Designing a nanobody against a CheY-like chemotaxis protein

How can a nanobody grip a surface that mixes exposed backbone, charged side chains and hydrophobic patches? Polar groups need partners to replace the water they lose, while hydrophobic ones need a close fit. That is the problem posed by this site on a CheY-like chemotaxis protein from Mangrovibacterium.

Target sequence: MIVVDSLKILIAEDVESNFLYLNAVLSKIKAEIVWAKNGREAVELFKKHENFDLILMDLQMPEMNGYEATRLIKSINPNIRIIAQTAFAMAEDRAKALEAGCDEYLAKPIRSKDLLNLVEKFMHV

Starting nanobody: QVQLVESGGGSVQAGGSLRLSCAASGKPITVKVLGWFRQAPGKEREGVAALLPAQGITYYADSVKGRFTVSLDNAKNTVYLQMNSLKPEDTALYYCAAGRSLLGPPLSESNYDYWGQGTQVTVSA

Structure prediction before any mutation:
Amino acid sequence: MIVVDSLKILIAEDVESNFLYLNAVLSKIKAEIVWAKNGREAVELFKKHENFDLILMDLQMPEMNGYEATRLIKSINPNIRIIAQTAFAMAEDRAKALEAGCDEYLAKPIRSKDLLNLVEKFMHV
Amino acid sequence: QVQLVESGGGSVQAGGSLRLSCAASGKPITVKVLGWFRQAPGKEREGVAALLPAQGITYYADSVKGRFTVSLDNAKNTVYLQMNSLKPEDTALYYCAAGRSLLGPPLSESNYDYWGQGTQVTVSA
């Protein structure tokens, strides 16, 4: 018997209005969204839930920043796909995200088209 | 234990059609992605079609796009691959697969945890 489950996305974002925006954009793909308000919470939720398919990680959050959270999560599951959210990216900022283990990044402000295109890239060949 | 069992393979003339079926036996499996793969003699196994059943989104290899259709019949708990306009190049062993997570492109084998033994499709000129 095949039981259908939805894609599950962790969004690590400390600002509620940014989270609500990302959630609304991603509603188009009918994914289950889990919100983490800081890096520590992202790590705790990742450990608690076994089947995340994708993480959107704000690299600059209080308590535990997104770089530290990314390193911890990748140490648990190196195959999890992590898209960084970052302030307007300099080459140095992009390099730091990749060193931490991020697979891709999006510069803020995140446009809906860019987010959906990047998520679609994960879902296509 | 979970087993995926393919059926519907056989021999057809070029231009003909076949419909492959895949059913799960044993314990229920919870899945986010369903796929069909094929391996021709002397070739690496390649992704042919994938379905994200919760999203209703399908993906196809360029070589089969427009000719093959993947679907899930929830009532019969059966995955189908409808293959139309078959070519000799489609000759291969066809595998049904299911994955609990979508960590990369849907046609990548790394997404799939459960595999069938395969059903042979032979297309004569």

All structures and outcomes here are computed, and none is measured in the lab. Residues are numbered sequentially along each chain, not by an antibody scheme. Every change is made in the binder, and each mutant is compared with the template, the best design so far.

1. What does K to R at position 32 do? In CDR1, K32 lies against target D5, S6 and L7, forms a salt bridge with D53 and hydrogen-bonds to the N51 backbone. Prediction: The mutant ranks lower, with no reliable pose. Arginine keeps the charge, but its broader tip may fit poorly.

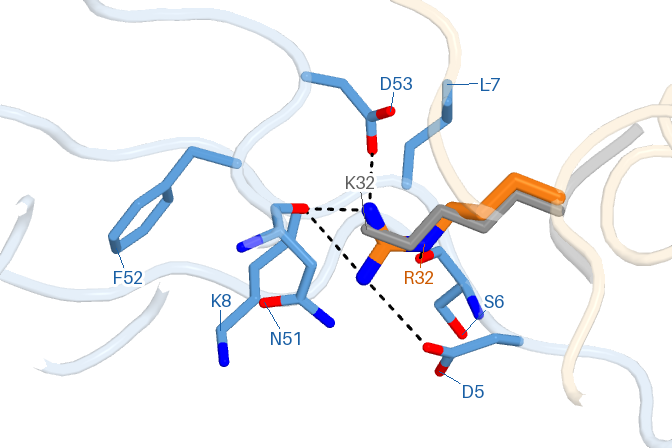
K to R at position 32 near target D5, N51 and D53, with the old side chain gray, the new one orange and target residues blue. Dashes in these pictures mark polar contacts in a single prediction; the text counts only contacts that most of the models share.

2. What about K to L at position 32, the lysine paired with target D53? Prediction: Computed binding goes down, and the pose is uncertain. Leucine can form neither the salt bridge nor the side-chain hydrogen bond, which likely matters.

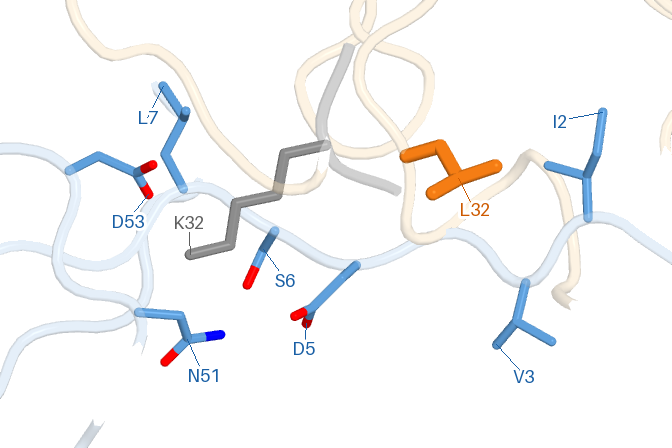
K to L at position 32, overlaid on the template's pose, near target D5, N51 and D53.

3. How does A to V at position 54 fare? This CDR2 alanine rests on target S6. Prediction: The change is predicted to be beneficial. Valine touches target V4, D5 and S6, probably filling spare room, and its backbone hydrogen-bonds to K30. Nearby, binder I57 reaches target V125 and binder Y59 bonds to the H124 backbone, though some other contacts lapse. This mutant becomes the template.

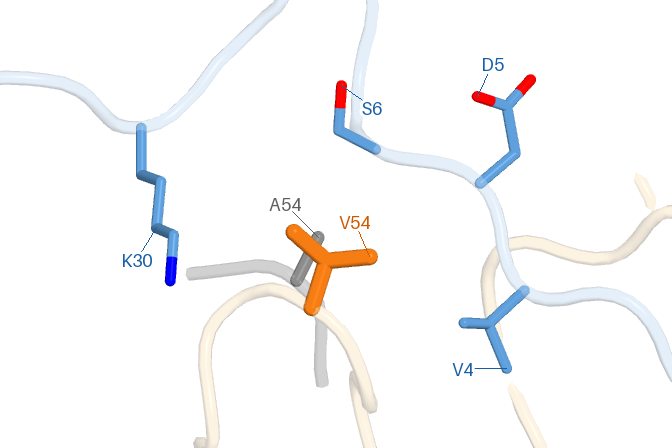
A to V at position 54, with target V4, D5, S6 and K30.

4. With V54 in place, what does K to R at position 32 do? The lysine still contacts target D5 through L7, N51 and D53. Prediction: The mutant ranks far lower and cannot be placed with confidence. Charge alone seems insufficient here.

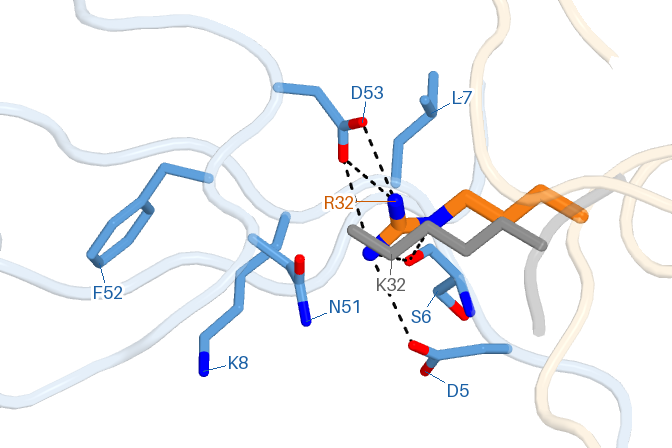
K to R at position 32, with target D5, S6, N51 and D53.

5. What follows from L to I at position 102? In CDR3, L102 touches target L7 and H124, and its backbone hydrogen-bonds to D53. Prediction: A weaker binder is expected. Isoleucine touches target L7 and M123 but loses the D53 bond, and binder Y59 loses its bond to H124. Branching next to the backbone may shift the loop.

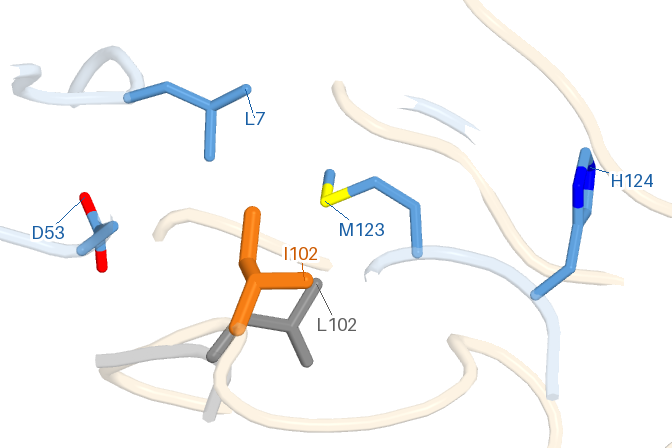
L to I at position 102, with target L7, D53, M123 and H124.

6. What happens with P to F at position 53? This CDR2 proline sits against target V4. Prediction: The change is predicted to be neutral, so the template stays. The ring reaches target S6, L7, D53 and M123, while binder K32 gains a salt bridge to D5 but loses packing against S6 and L7. Gains and losses may cancel.

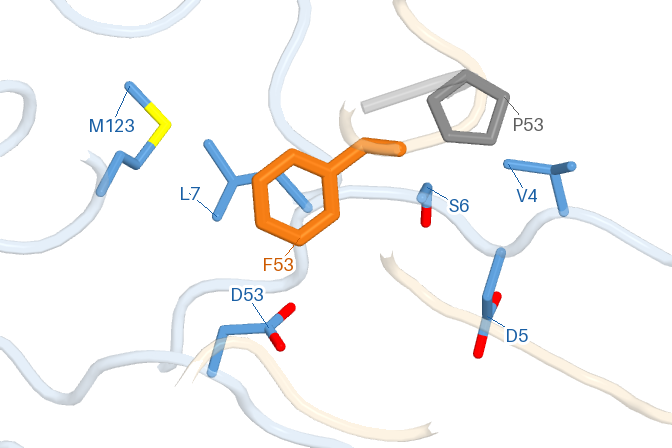
P to F at position 53, with the old binder overlaid on the new pose, near target V4, L7 and M123.

7. How does S to K at position 101 fare? This CDR3 serine only grazes target N51 and D53. Prediction: Computed binding falls sharply, and no dependable pose emerges. Despite the nearby acid, a long cation may crowd the spot that binder K32 already occupies.

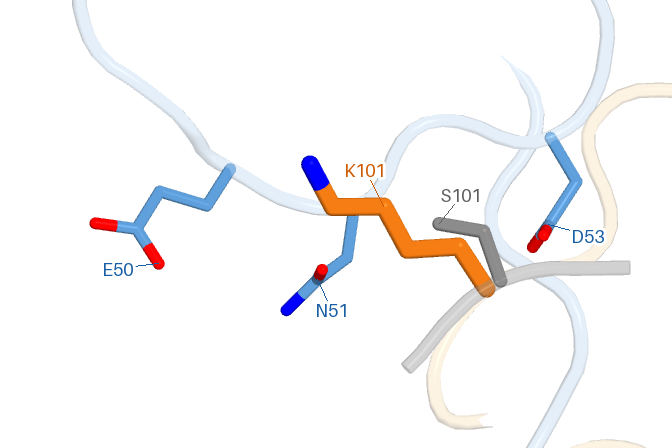
S to K at position 101, with target E50, N51 and D53.

8. What does K to T at position 27 do? In CDR1, K27 makes only glancing contact with target M1. Prediction: The mutant ranks lower. Threonine is just as peripheral, and binder Q55 gains a hydrogen bond to the target I29 backbone, so the contacts do not explain the drop.

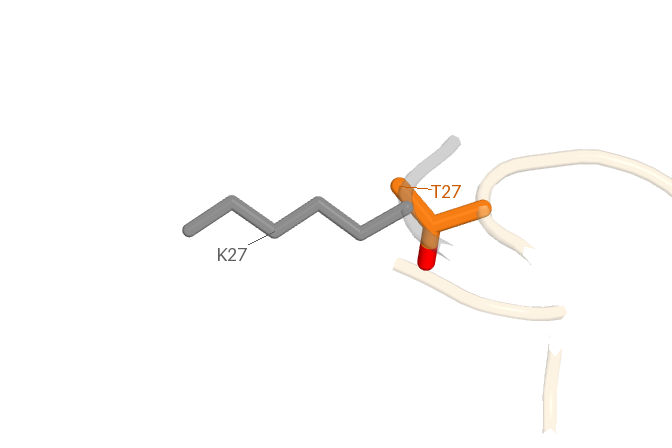
K to T at position 27, with no target residue close enough to be drawn.

9. What about V to R at position 54? The valine lies against target V4, D5 and S6, with a backbone bond to K30. Prediction: The change is predicted to be strongly deleterious, leaving the pose unresolved. A space that suits valine may be too tight for a long, charged side chain.

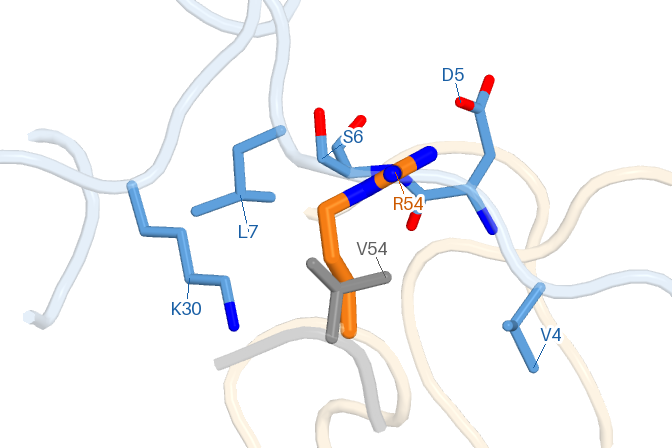
V to R at position 54, overlaid on the template's pose, near target V4, S6 and K30.

10. What follows from I to V at position 29? This CDR1 residue pairs its backbone with target M1 and V3 and touches I2. Prediction: The ranking is about level, and the template stays. The pairing survives, binder V31 takes over contact with target I2, and binder S25 and G26 add backbone bonds to M1. Neighbors seem to compensate for the smaller side chain.

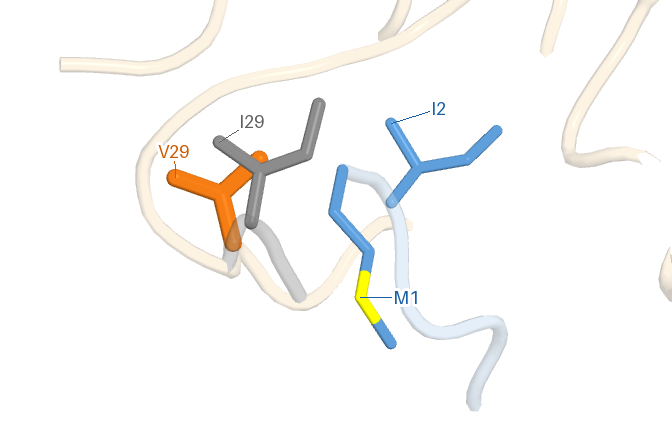
I to V at position 29, with target M1 and I2.

11. On the V54 template, how does K to L at position 32 fare? The lysine bonds to target D53 and the N51 backbone. Prediction: A much weaker binder is expected, with no trustworthy pose. Hydrophobic packing apparently cannot replace those polar bonds.

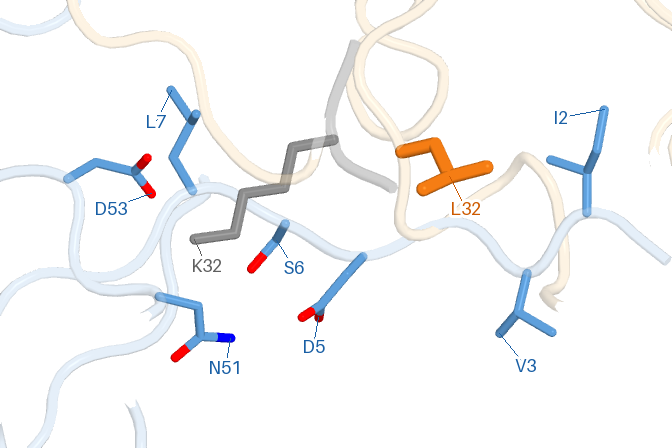
K to L at position 32, overlaid on the template's pose, near target L7, N51 and D53.

12. What does P to M at position 28 do? This CDR1 proline rests on target M1. Prediction: The mutant ranks far lower, and its placement is uncertain. The reason is unclear from so light a contact.

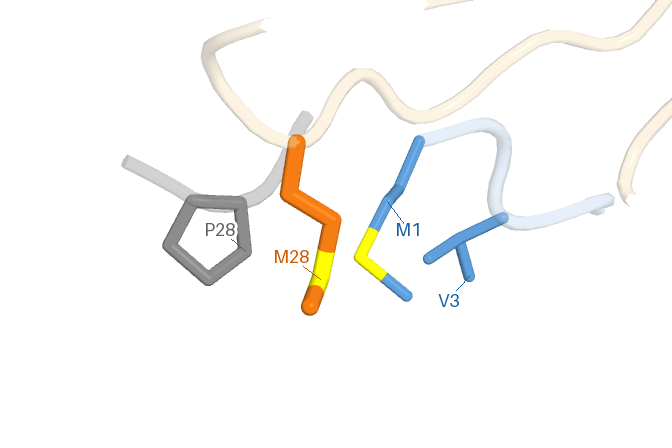
P to M at position 28, with target M1 and V3.

13. What happens with G to R at position 104? This CDR3 glycine hydrogen-bonds through its backbone to target H124. Prediction: Computed binding goes up. Arginine keeps that bond and adds one to target N79, probably by reaching surface that glycine leaves uncovered. The new template carries V54 and R104.

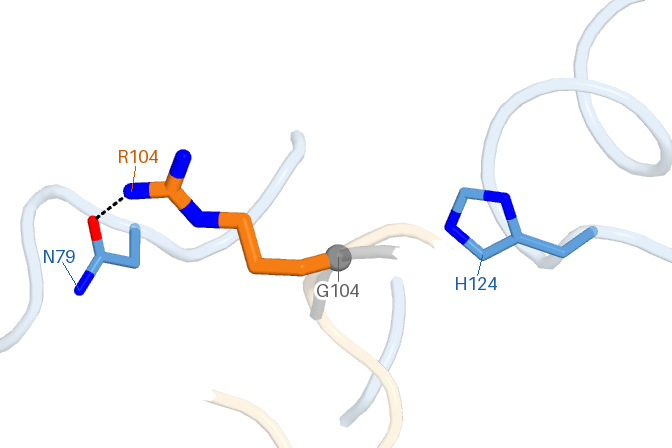
G to R at position 104, with target N79 and H124.

14. How does L to I at position 103 fare? In CDR3, L103 packs against target D53 and N79. Prediction: The change is predicted to be deleterious. Isoleucine touches target N79 and I80 but leaves D53, suggesting that leucine's shape fits better.

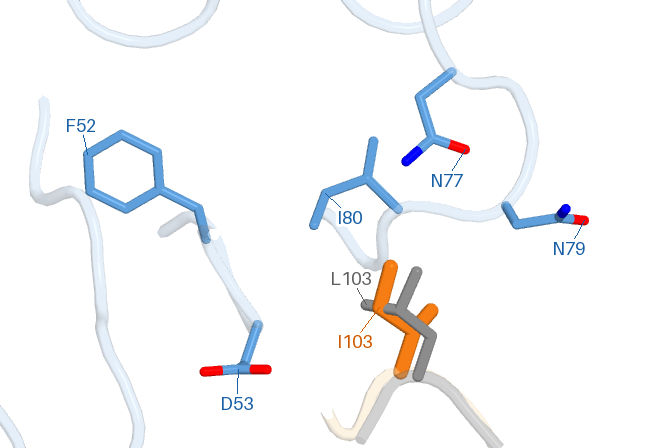
L to I at position 103, with target D53, N79 and I80.

15. What about P to E at position 28? In this template, the proline just brushes target M1 and V3. Prediction: Computed binding is essentially unchanged, and the change is not kept. Glutamate packs against both, while binder A24 loses its backbone bond to M1. Proline is evidently not essential, which leaves the methionine result unexplained.

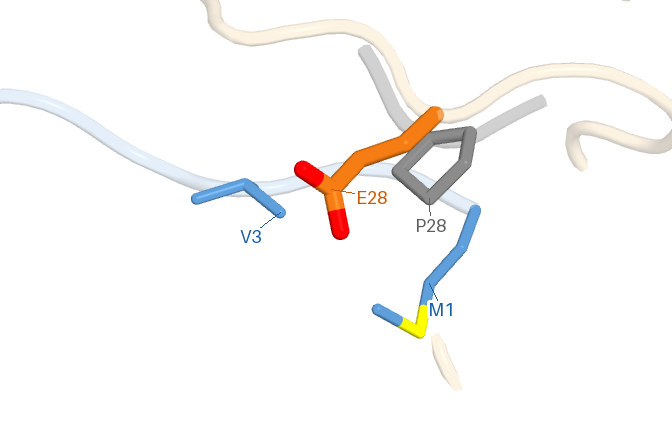
P to E at position 28, with target M1 and V3.

16. Alongside V54 and R104, what does K to R at position 32 do? The lysine retains its contacts with target D5 through L7, N51 and D53. Prediction: The mutant ranks far lower. Arginine forms salt bridges with target D5 and D53, but bonds to the S6 backbone instead of N51, and binder V54 loses contact with D5 and S6. The larger group probably disturbs the surrounding fit.

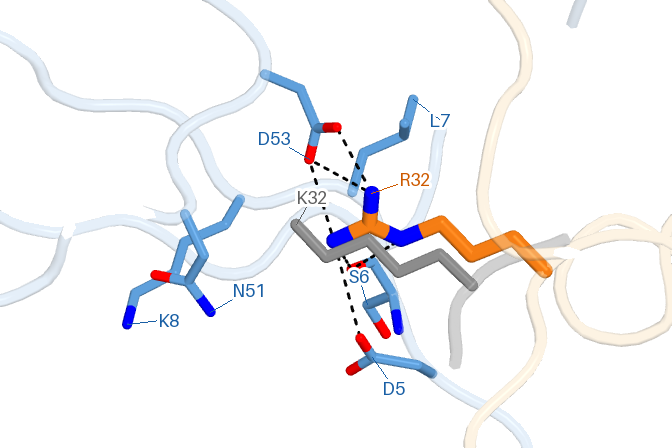
K to R at position 32, with target D5, S6, N51 and D53.

17. What follows from V to N at position 31? This CDR1 valine pairs its backbone with target V3 and D5. Prediction: Computed binding drops steeply, without a credible pose. Asparagine favors strand geometry less than valine does, which may undermine the pairing.

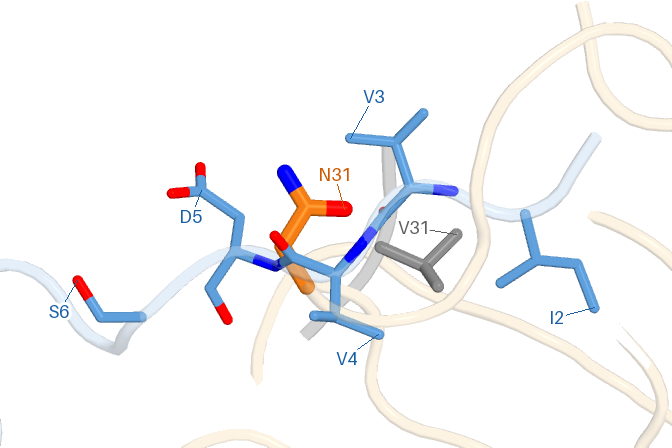
V to N at position 31, overlaid on the template's pose, near target V3, V4 and D5.

18. How does R to F at position 104 fare? The arginine hydrogen-bonds to target N79 and, through its backbone, to H124. Prediction: A stronger binder is expected, and the change is kept. Phenylalanine packs against N79 and preserves the H124 bond. Since both residues improve on glycine, covering this surface seems to matter more than charge.

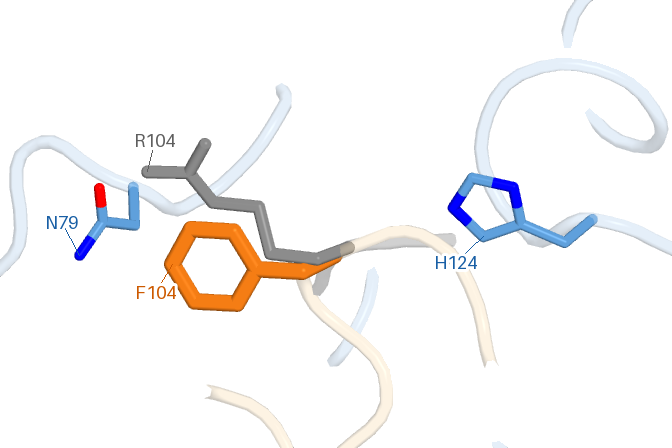
R to F at position 104, with target N79 and H124.

The best design differs from the start by A to V at position 54 and G to F at position 104. It ranks far higher than the start, although its predicted interface is only moderately confident.

Final nanobody: QVQLVESGGGSVQAGGSLRLSCAASGKPITVKVLGWFRQAPGKEREGVAALLPVQGITYYADSVKGRFTVSLDNAKNTVYLQMNSLKPEDTALYYCAAGRSLLFPPLSESNYDYWGQGTQVTVSA

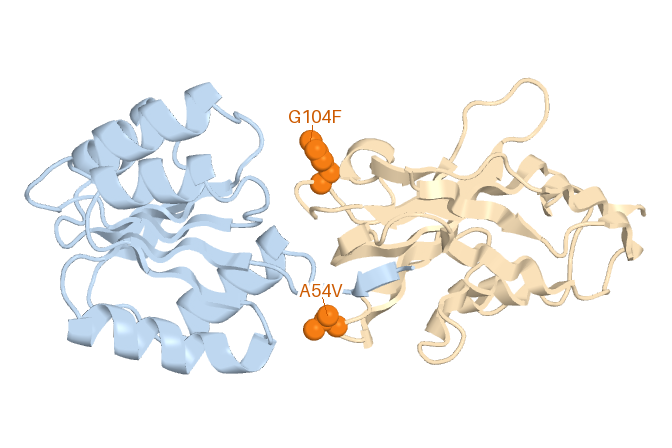
The final complex, with the target pale blue, the binder pale orange and the side chains that differ from the start as orange spheres.

What does this target want from a binder? The predictions favor backbone pairing of binder A24, I29 and V31 with the target's N-terminal stretch, with valine at 31 and either isoleucine or valine at 29. They favor lysine at binder position 32, facing target N51 and D53, and a compact hydrophobic residue at 54, against target V4 through S6. In CDR3, they prefer leucine to isoleucine at 102 and 103, and a large side chain at 104, best of those tried phenylalanine, against target N79.

The predictions argue against arginine or leucine at binder position 32, long cations at 54 or 101, and asparagine at 31. Even lightly touching positions call for care, as threonine at 27 and methionine at 28 both lower computed binding.